Fitting a helical minibinder to ribosomal protein uL22

A protein surface that mixes hydrocarbon with polar groups poses a chemical problem: a binder gains by covering the former, but pays for stripping water from the latter. Bacterial uL22, a protein of the large ribosomal subunit, presents such a site, largely on helices. The binder is a 65-residue miniprotein that meets it with two helices of its own.

Target sequence: MEKTTVKAQSKYLRQSPYKMRLVLNLIRGLDVQDALNVLTFTKRKAATEIKQLLESAIANAEANYNLDSSDLYISKAIANEGPTLKRFRPRARGRAGRINKRTTHLLIELESVSE

Starting binder sequence: GAEREARLKRNQLDAELLTELIKALEEQFDKAVRAGDKKNAKLFGRYIRKYRGLLKMTLIAIANQ

Modelled complex:
Amino acid sequence: MEKTTVKAQSKYLRQSPYKMRLVLNLIRGLDVQDALNVLTFTKRKAATEIKQLLESAIANAEANYNLDSSDLYISKAIANEGPTLKRFRPRARGRAGRINKRTTHLLIELESVSE
Amino acid sequence: GAEREARLKRNQLDAELLTELIKALEEQFDKAVRAGDKKNAKLFGRYIRKYRGLLKMTLIAIANQ
Repeated sequence: MEKTTVKAQSKYLRQSPYKMRLVLNLIRGLDVQDALNVLTFTKRKAATEIKQLLESAIANAEANYNLDSSDLYISKAIANEGPTLKRFRPRARGRAGRINKRTTHLLIELESVSE
Repeated sequence: GAEREARLKRNQLDAELLTELIKALEEQFDKAVRAGDKKNAKLFGRYIRKYRGLLKMTLIAIANQ
């Protein structure tokens, strides 16, 4: 009755954690094939980033854990705040204001469903 | 306060996302039914029920704010 958990993470994504969480809430708990389908029909930039990481997690599960993707579901889907990127736009020469670009650390965990 | 406003904004954006997604799924469901594709009709029907439920809960949350 051993559960196998496969983790995948993408750091420093240039999307706010807020926008990521909206899409993550759509797919948390779904089988990976259902999640891929939903992400395909979700017309948000965050969905593209999440789909890419999910595909990477599935590949990892298949290659390194010998798991069948038909048995995988999303057990964890988390968007944590990463560091805020502080950039100045040179065109404003010190008066551009601080440009605080939020980043996101995206974590997906897959688990195997078996009879 | 600021926390309440952020929660309301988040719920409003969730509702917009869910509405758009449900519409796209309904189009796929209709396509499957017309093609006699019972497997995909069942699949998209399941997605639609799930996200309609989530939308209902989101709308309730908005109404309680």

All structures and binding changes described here are computed predictions, not experimental observations. Each round makes one mutation in the template, the best design so far, and ranks the variant against it.

Round 1 puts histidine in place of Tyr47, a residue on the binder's second helix that lies against target Asp34 and Asn37 and hydrogen-bonds to both. Next to the template, the His47 variant is predicted to bind the target far worse. No reliable bound arrangement emerges. The shorter histidine probably cannot reproduce tyrosine's combination of a broad ring and a distant hydroxyl, and Tyr47 stays.

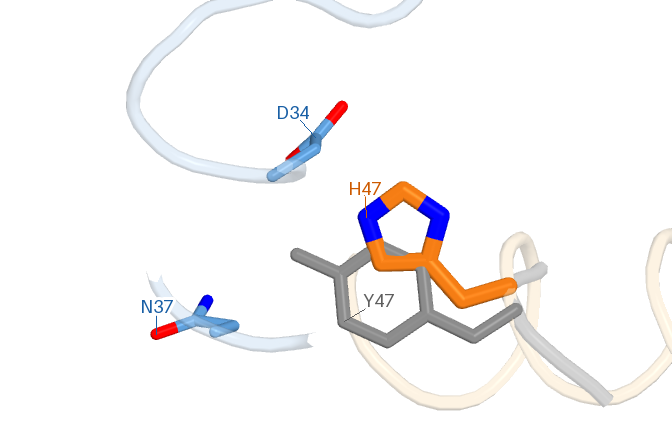
Histidine in place of Tyr47 near target Asp34 and Asn37, with the old side chain gray, the new one orange and target residues blue. In every panel, a dashed line is a polar contact in that particular model; some don't hold up in repeat predictions, and the text doesn't count them.

Round 2 places isoleucine at Lys50 on the second helix, where the lysine rests against target Leu30. The Ile50 variant's predicted affinity rises far above the template's. Yet isoleucine makes no persistent contact with the target, so contacts do not explain the gain. Removing a charge beside a nonpolar patch may contribute. This variant becomes the template.

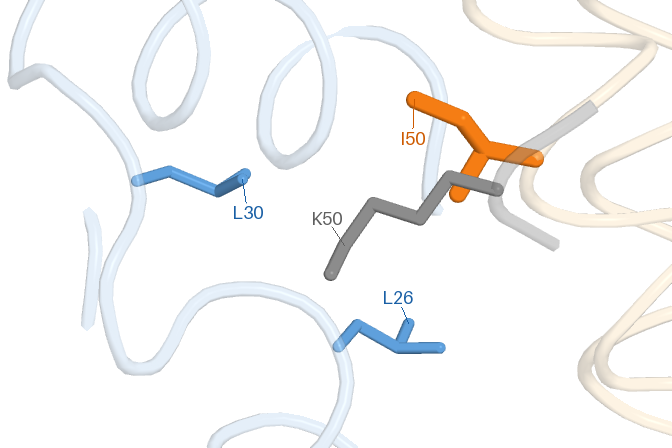
Isoleucine in place of Lys50, with target Leu26 and Leu30.

Round 3 tries phenylalanine in place of Tyr51, whose ring extends from the second helix to target Leu26 and Val38 and whose hydroxyl hydrogen-bonds to the Leu26 backbone. The predicted effect on binding, relative to the template, is a large reduction. The variant cannot be placed on the target with confidence. Since only the hydroxyl is removed, this template appears to depend on its hydrogen bond. Tyr51 is kept.

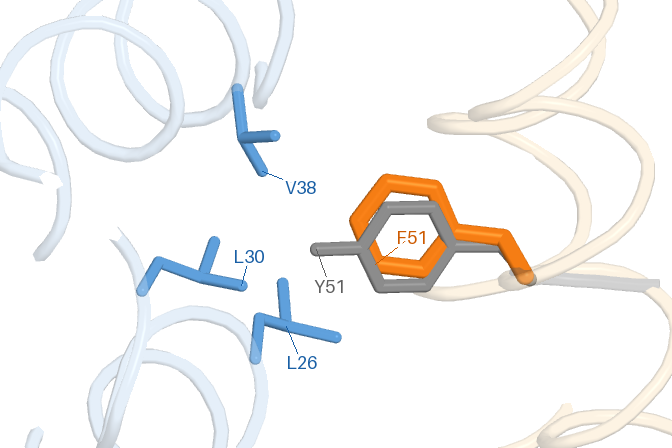
Phenylalanine in place of Tyr51, overlaid on the earlier design's pose, with target Leu26, Leu30 and Val38.

Round 4 puts glutamine in place of Leu17, a first-helix residue nestled among target Leu22, Val23, Leu26 and Arg44. Glutamine is expected to render the binder far less potent than the template at binding the target. No dependable complex results. An amide in these mostly hydrocarbon surroundings would probably give up water without finding replacement partners, and the leucine remains.

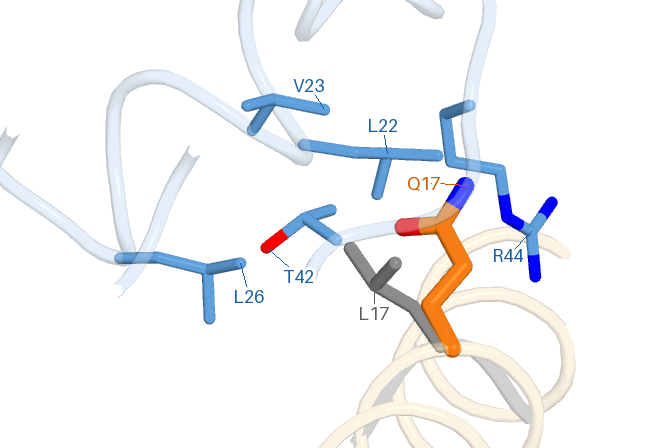
Glutamine in place of Leu17, overlaid on the earlier design's pose, with target Leu22, Val23, Leu26 and Arg44.

Round 5 sets lysine in place of Tyr47, the partner of target Asp34 and Asn37. When this mutation is modeled, the complex is greatly destabilized. Lysine lies against Asp34 and forms a salt bridge with it, but the binder sits differently and this position no longer engages Asn37. A flexible charged chain seems a poor substitute for the ring and hydroxyl, so the template is unchanged.

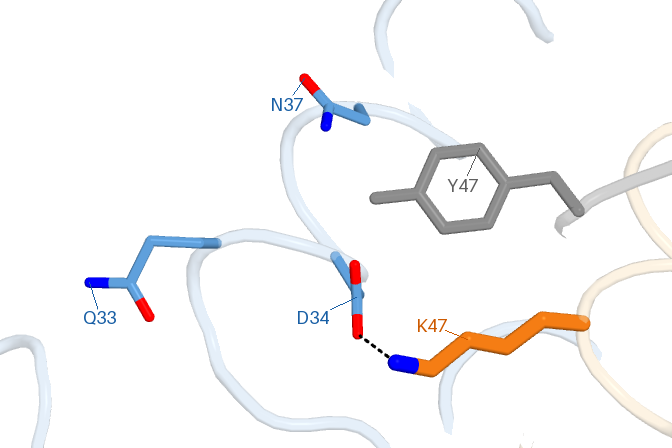
Lysine in place of Tyr47, with target Gln33, Asp34 and Asn37.

Round 6 introduces glutamine in place of Asp14, which only grazes target Leu22 from the first helix. Next to the template, the Gln14 variant is predicted to bind better. Glutamine lies against Leu22 and hydrogen-bonds to its backbone and to target Asn25. Binder Leu13 also gains contact with Leu22, and binder Leu18 regains contact with target Leu26. A longer side chain that favors a helix more than aspartate does may seat this segment better, though the hydrogen bonds need not be the cause. Gln14 is carried forward.

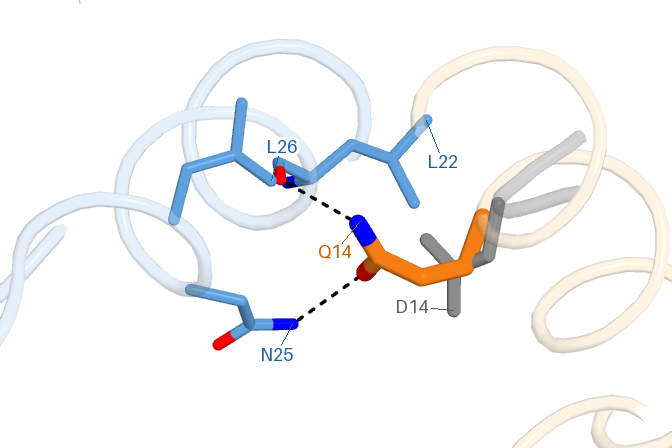
Glutamine in place of Asp14, with target Leu22, Asn25 and Leu26.

Round 7 puts aspartate in place of Tyr51, which covers target Leu26 and Val38 and bonds to the Leu26 backbone. The Asp51 variant's computed affinity sinks far below the template's. The binder takes up another position, where the aspartate forms salt bridges with target Arg14 and Arg87. A small carboxylate is probably unwelcome on the original nonpolar patch, and the mutation is dropped.

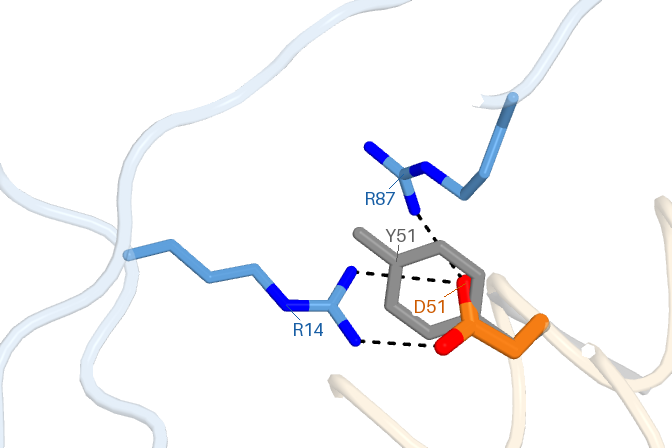
Aspartate in place of Tyr51, with the old binder overlaid on the new pose beside target Arg14 and Arg87.

Round 8 tries lysine in place of Gln14, which touches target Leu22 and hydrogen-bonds to its backbone and to Asn25. What this does to predicted binding is reduce it sharply, leaving no trustworthy bound structure. One possible cause is repulsion between lysine and positive charges on this part of the target, such as Arg21. Gln14 stays.

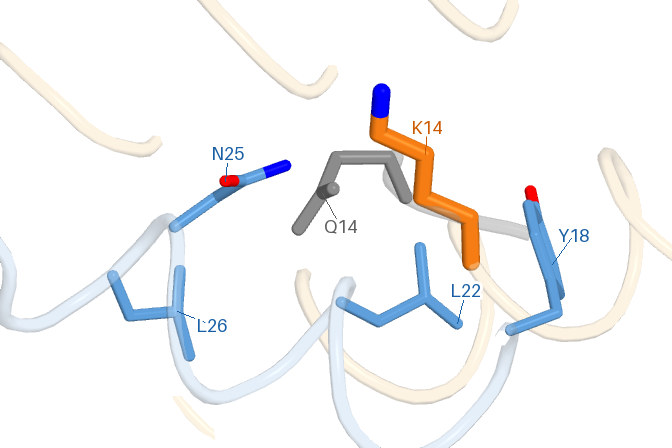
Lysine in place of Gln14, with target Tyr18, Leu22, Asn25 and Leu26.

Round 9 puts aspartate in place of Leu13, a first-helix residue lying against target Tyr18 and Leu22. Aspartate is predicted to make the binder more potent than the template at binding the target. It keeps both contacts and adds a hydrogen bond to Tyr18, although a backbone hydrogen bond between binder Arg10 and Tyr18 is lost. At this edge of the site, a carboxylate can plausibly engage the tyrosine while staying partly hydrated. Asp13 joins the template.

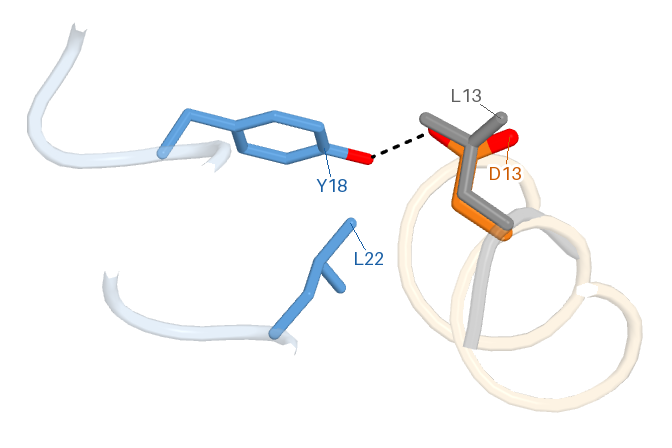
Aspartate in place of Leu13, with target Tyr18 and Leu22.

Round 10 sets methionine in place of Leu25, which meets target Phe41 from the first helix. When this mutation is modeled, the stability of the complex is essentially unaffected. Methionine reaches target Val38 as well as Phe41, but the cost of ordering its flexible chain may offset the extra contact. The template keeps leucine.

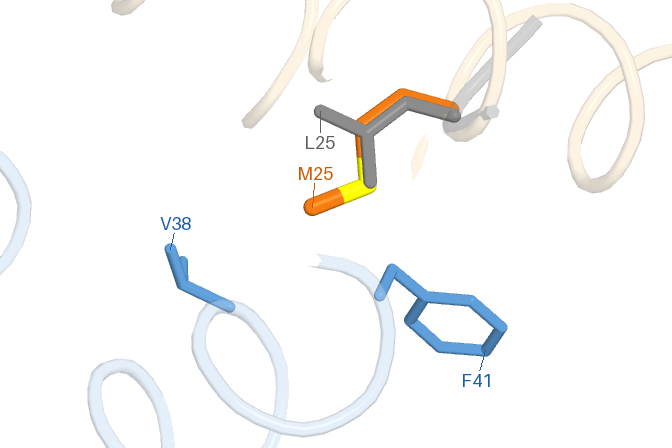
Methionine in place of Leu25, with target Val38 and Phe41.

Round 11 sets asparagine in place of the same Leu25, beside target Phe41. Next to the template, the Asn25 variant is predicted to bind far worse. It trades Phe41 for a hydrogen bond to target Asn37. Meanwhile binder Tyr47 loses its bond to Asn37, Tyr51 loses its bond to the target's Leu26 backbone, and Leu17 leaves target Val23. The amide appears both to sacrifice nonpolar packing and to compete for an occupied partner. It is not kept.

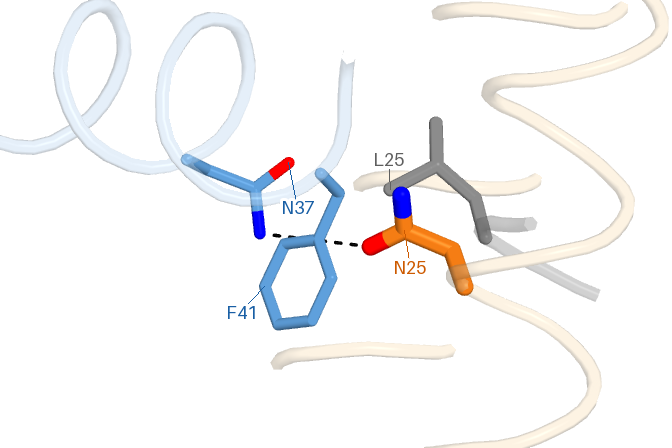
Asparagine in place of Leu25, with target Asn37 and Phe41.

Round 12 puts phenylalanine in place of Arg10, which leans on target Tyr18 from early in the first helix. The Phe10 variant's predicted affinity stays about level with the template's. The ring touches target Arg21 and Leu22 in addition to Tyr18, but such peripheral contacts may be too exposed to add much. Arg10 remains.

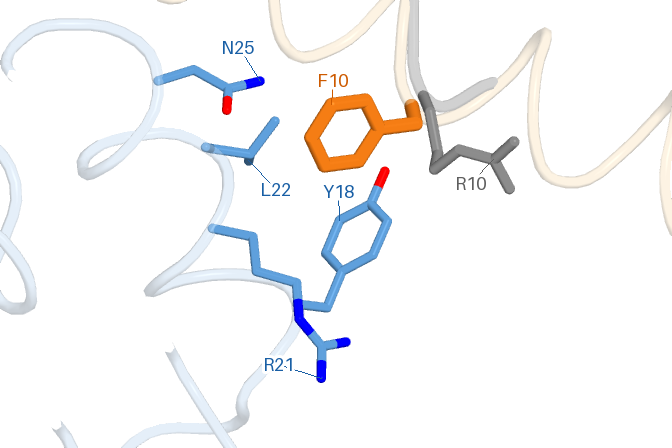
Phenylalanine in place of Arg10, with target Tyr18, Arg21, Leu22 and Asn25.

Round 13 tries glutamate in place of Gln14, which now rests on target Leu22 and Asn25 and hydrogen-bonds to both. What this does to computed binding is essentially nothing. Glutamate only brushes Leu22, so the glutamine's hydrogen bonds seem dispensable. The two residues share a length and a tolerance for helices that may set them above aspartate, and neither carries lysine's positive charge. The template retains Gln14.

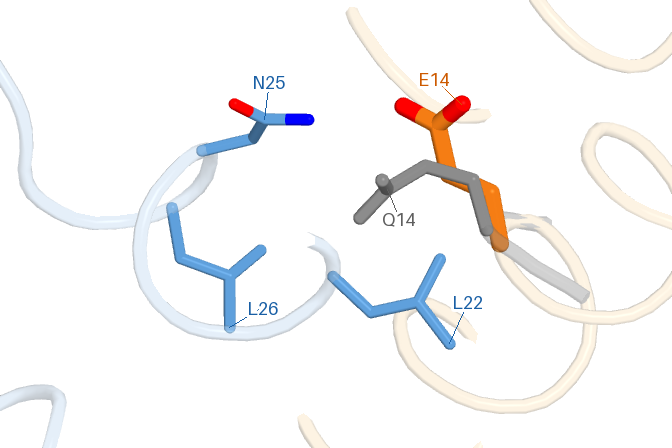
Glutamate in place of Gln14, with target Leu22, Asn25 and Leu26.

Round 14 introduces tryptophan in place of Tyr51, with its backbone hydrogen bond to target Leu26 and its ring against Leu26 and Val38. Tryptophan is expected to leave the binder less potent than the template at binding the target. It covers both residues and reaches target Leu30, but the hydrogen bond disappears and binder Leu21 loses contact with Leu26. The larger ring probably crowds its neighbors, and tyrosine stays.

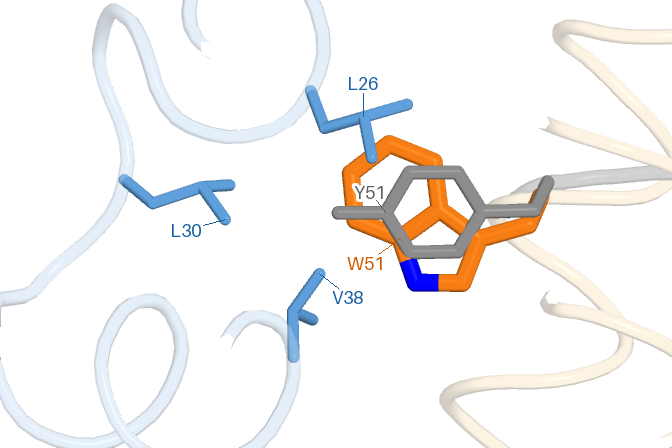
Tryptophan in place of Tyr51, with target Leu26, Leu30 and Val38.

Round 15 puts tryptophan in place of Glu20, a first-helix residue that forms a salt bridge with target Arg44. When this mutation is modeled, the complex is destabilized. Tryptophan scarcely meets Arg44, while binder Leu21 parts from target Val38 and binder Leu25 from target Phe41. The charge pair may help hold this helix against the nonpolar surface. Glu20 is retained.

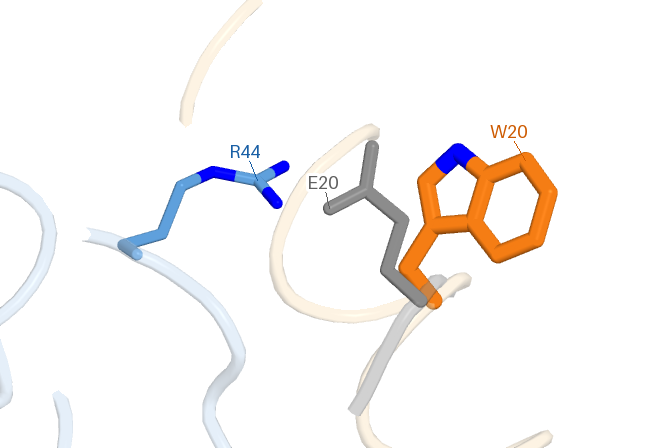
Tryptophan in place of Glu20, with target Arg44.

Round 16 again tries phenylalanine in place of Tyr51, which still touches target Leu26 and Val38 and bonds to the Leu26 backbone. Next to the present template, the variant is predicted to bind about equally well. The ring keeps both contacts without the hydrogen bond. Since round 3 the template has acquired Gln14 and Asp13, which may together secure the binder enough to make the hydroxyl optional. A mutation's effect can thus depend on its background. Tyr51 is kept.

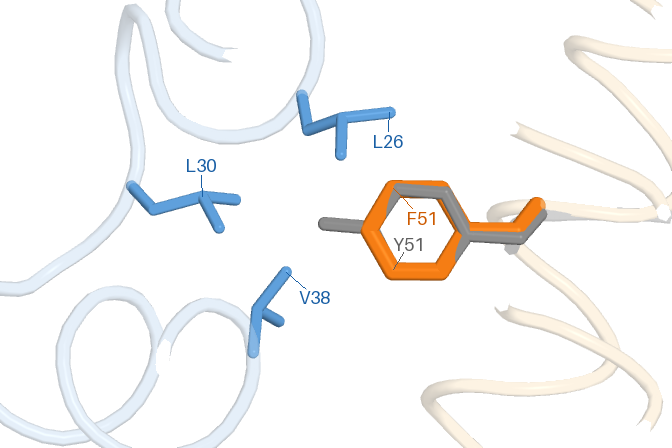
Phenylalanine in place of Tyr51, with target Leu26, Leu30 and Val38.

Round 17 sets methionine in place of Arg10, the neighbor of target Tyr18. The Met10 variant's computed affinity remains roughly level with the template's. Methionine also lies against Tyr18, suggesting that several long or bulky side chains can serve here, charged or not. The template is unchanged.

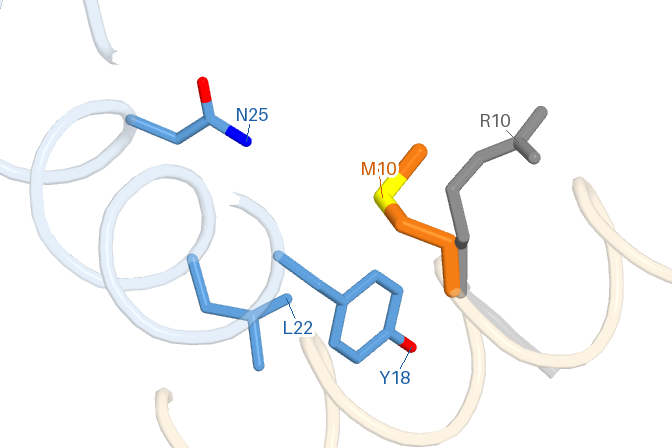
Methionine in place of Arg10, with target Tyr18, Leu22 and Asn25.

Round 18 puts histidine in place of Leu21, which projects from the first helix among target Leu26, Val38 and Phe41. The predicted effect is to reduce binding greatly relative to the template, and no well-defined complex is obtained. A flat, polar imidazole probably suits neither the shape nor the chemistry of this hydrophobic cluster. Leu21 stays.

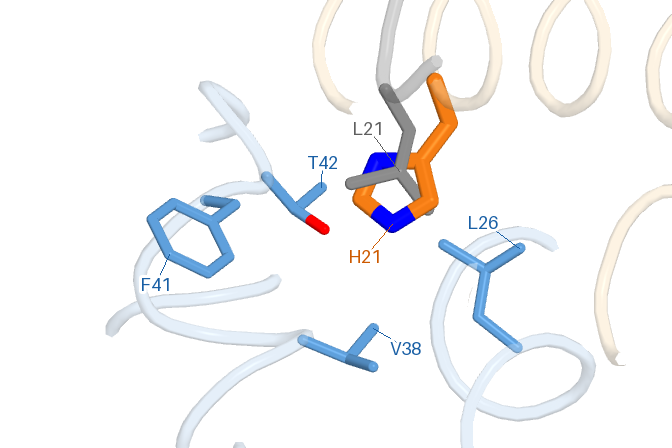
Histidine in place of Leu21, with target Leu26, Val38, Phe41 and Thr42.

The best design of the series is the template from round 9, with aspartate in place of Leu13, glutamine in place of Asp14 and isoleucine in place of Lys50. It is predicted to bind far better than the starting design, and its interface is modeled with confidence.

Its sequence is: GAEREARLKRNQDQAELLTELIKALEEQFDKAVRAGDKKNAKLFGRYIRIYRGLLKMTLIAIANQ

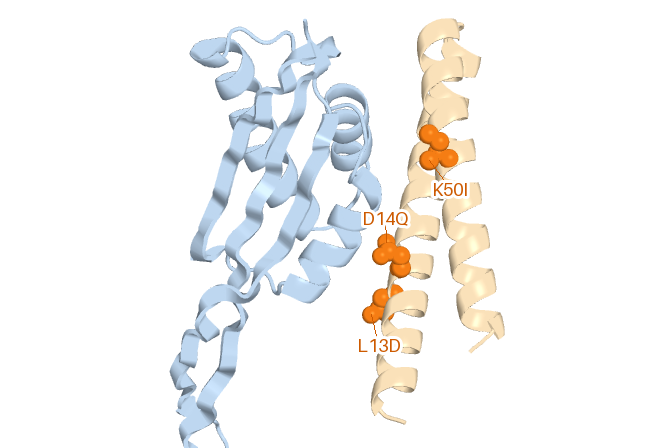
The whole final complex, with the target pale blue, the binder pale orange and side chains that differ from the start as orange spheres.

The predictions favor a binder with a nonpolar center. Binder Leu17, Leu21 and Leu25 cover the surface formed by target Leu22, Val23, Leu26, Val38 and Phe41. Methionine is acceptable at 25, but the polar replacement tried at each of these positions is strongly disfavored. On the second helix, position 47 does best with tyrosine, which engages target Asp34 and Asn37. Position 51 favors a single aromatic ring over tryptophan or aspartate, and tyrosine is safer than phenylalanine across backgrounds. Isoleucine is much preferred to lysine at 50, despite lacking a lasting target contact.

Around this center, the predictions favor aspartate at binder position 13 beside target Tyr18, glutamine or glutamate at 14, and glutamate at 20 opposite target Arg44, while position 10 is permissive. They argue against lysine at 14, histidine or lysine at 47, and enlarging a side chain merely to touch more of the target.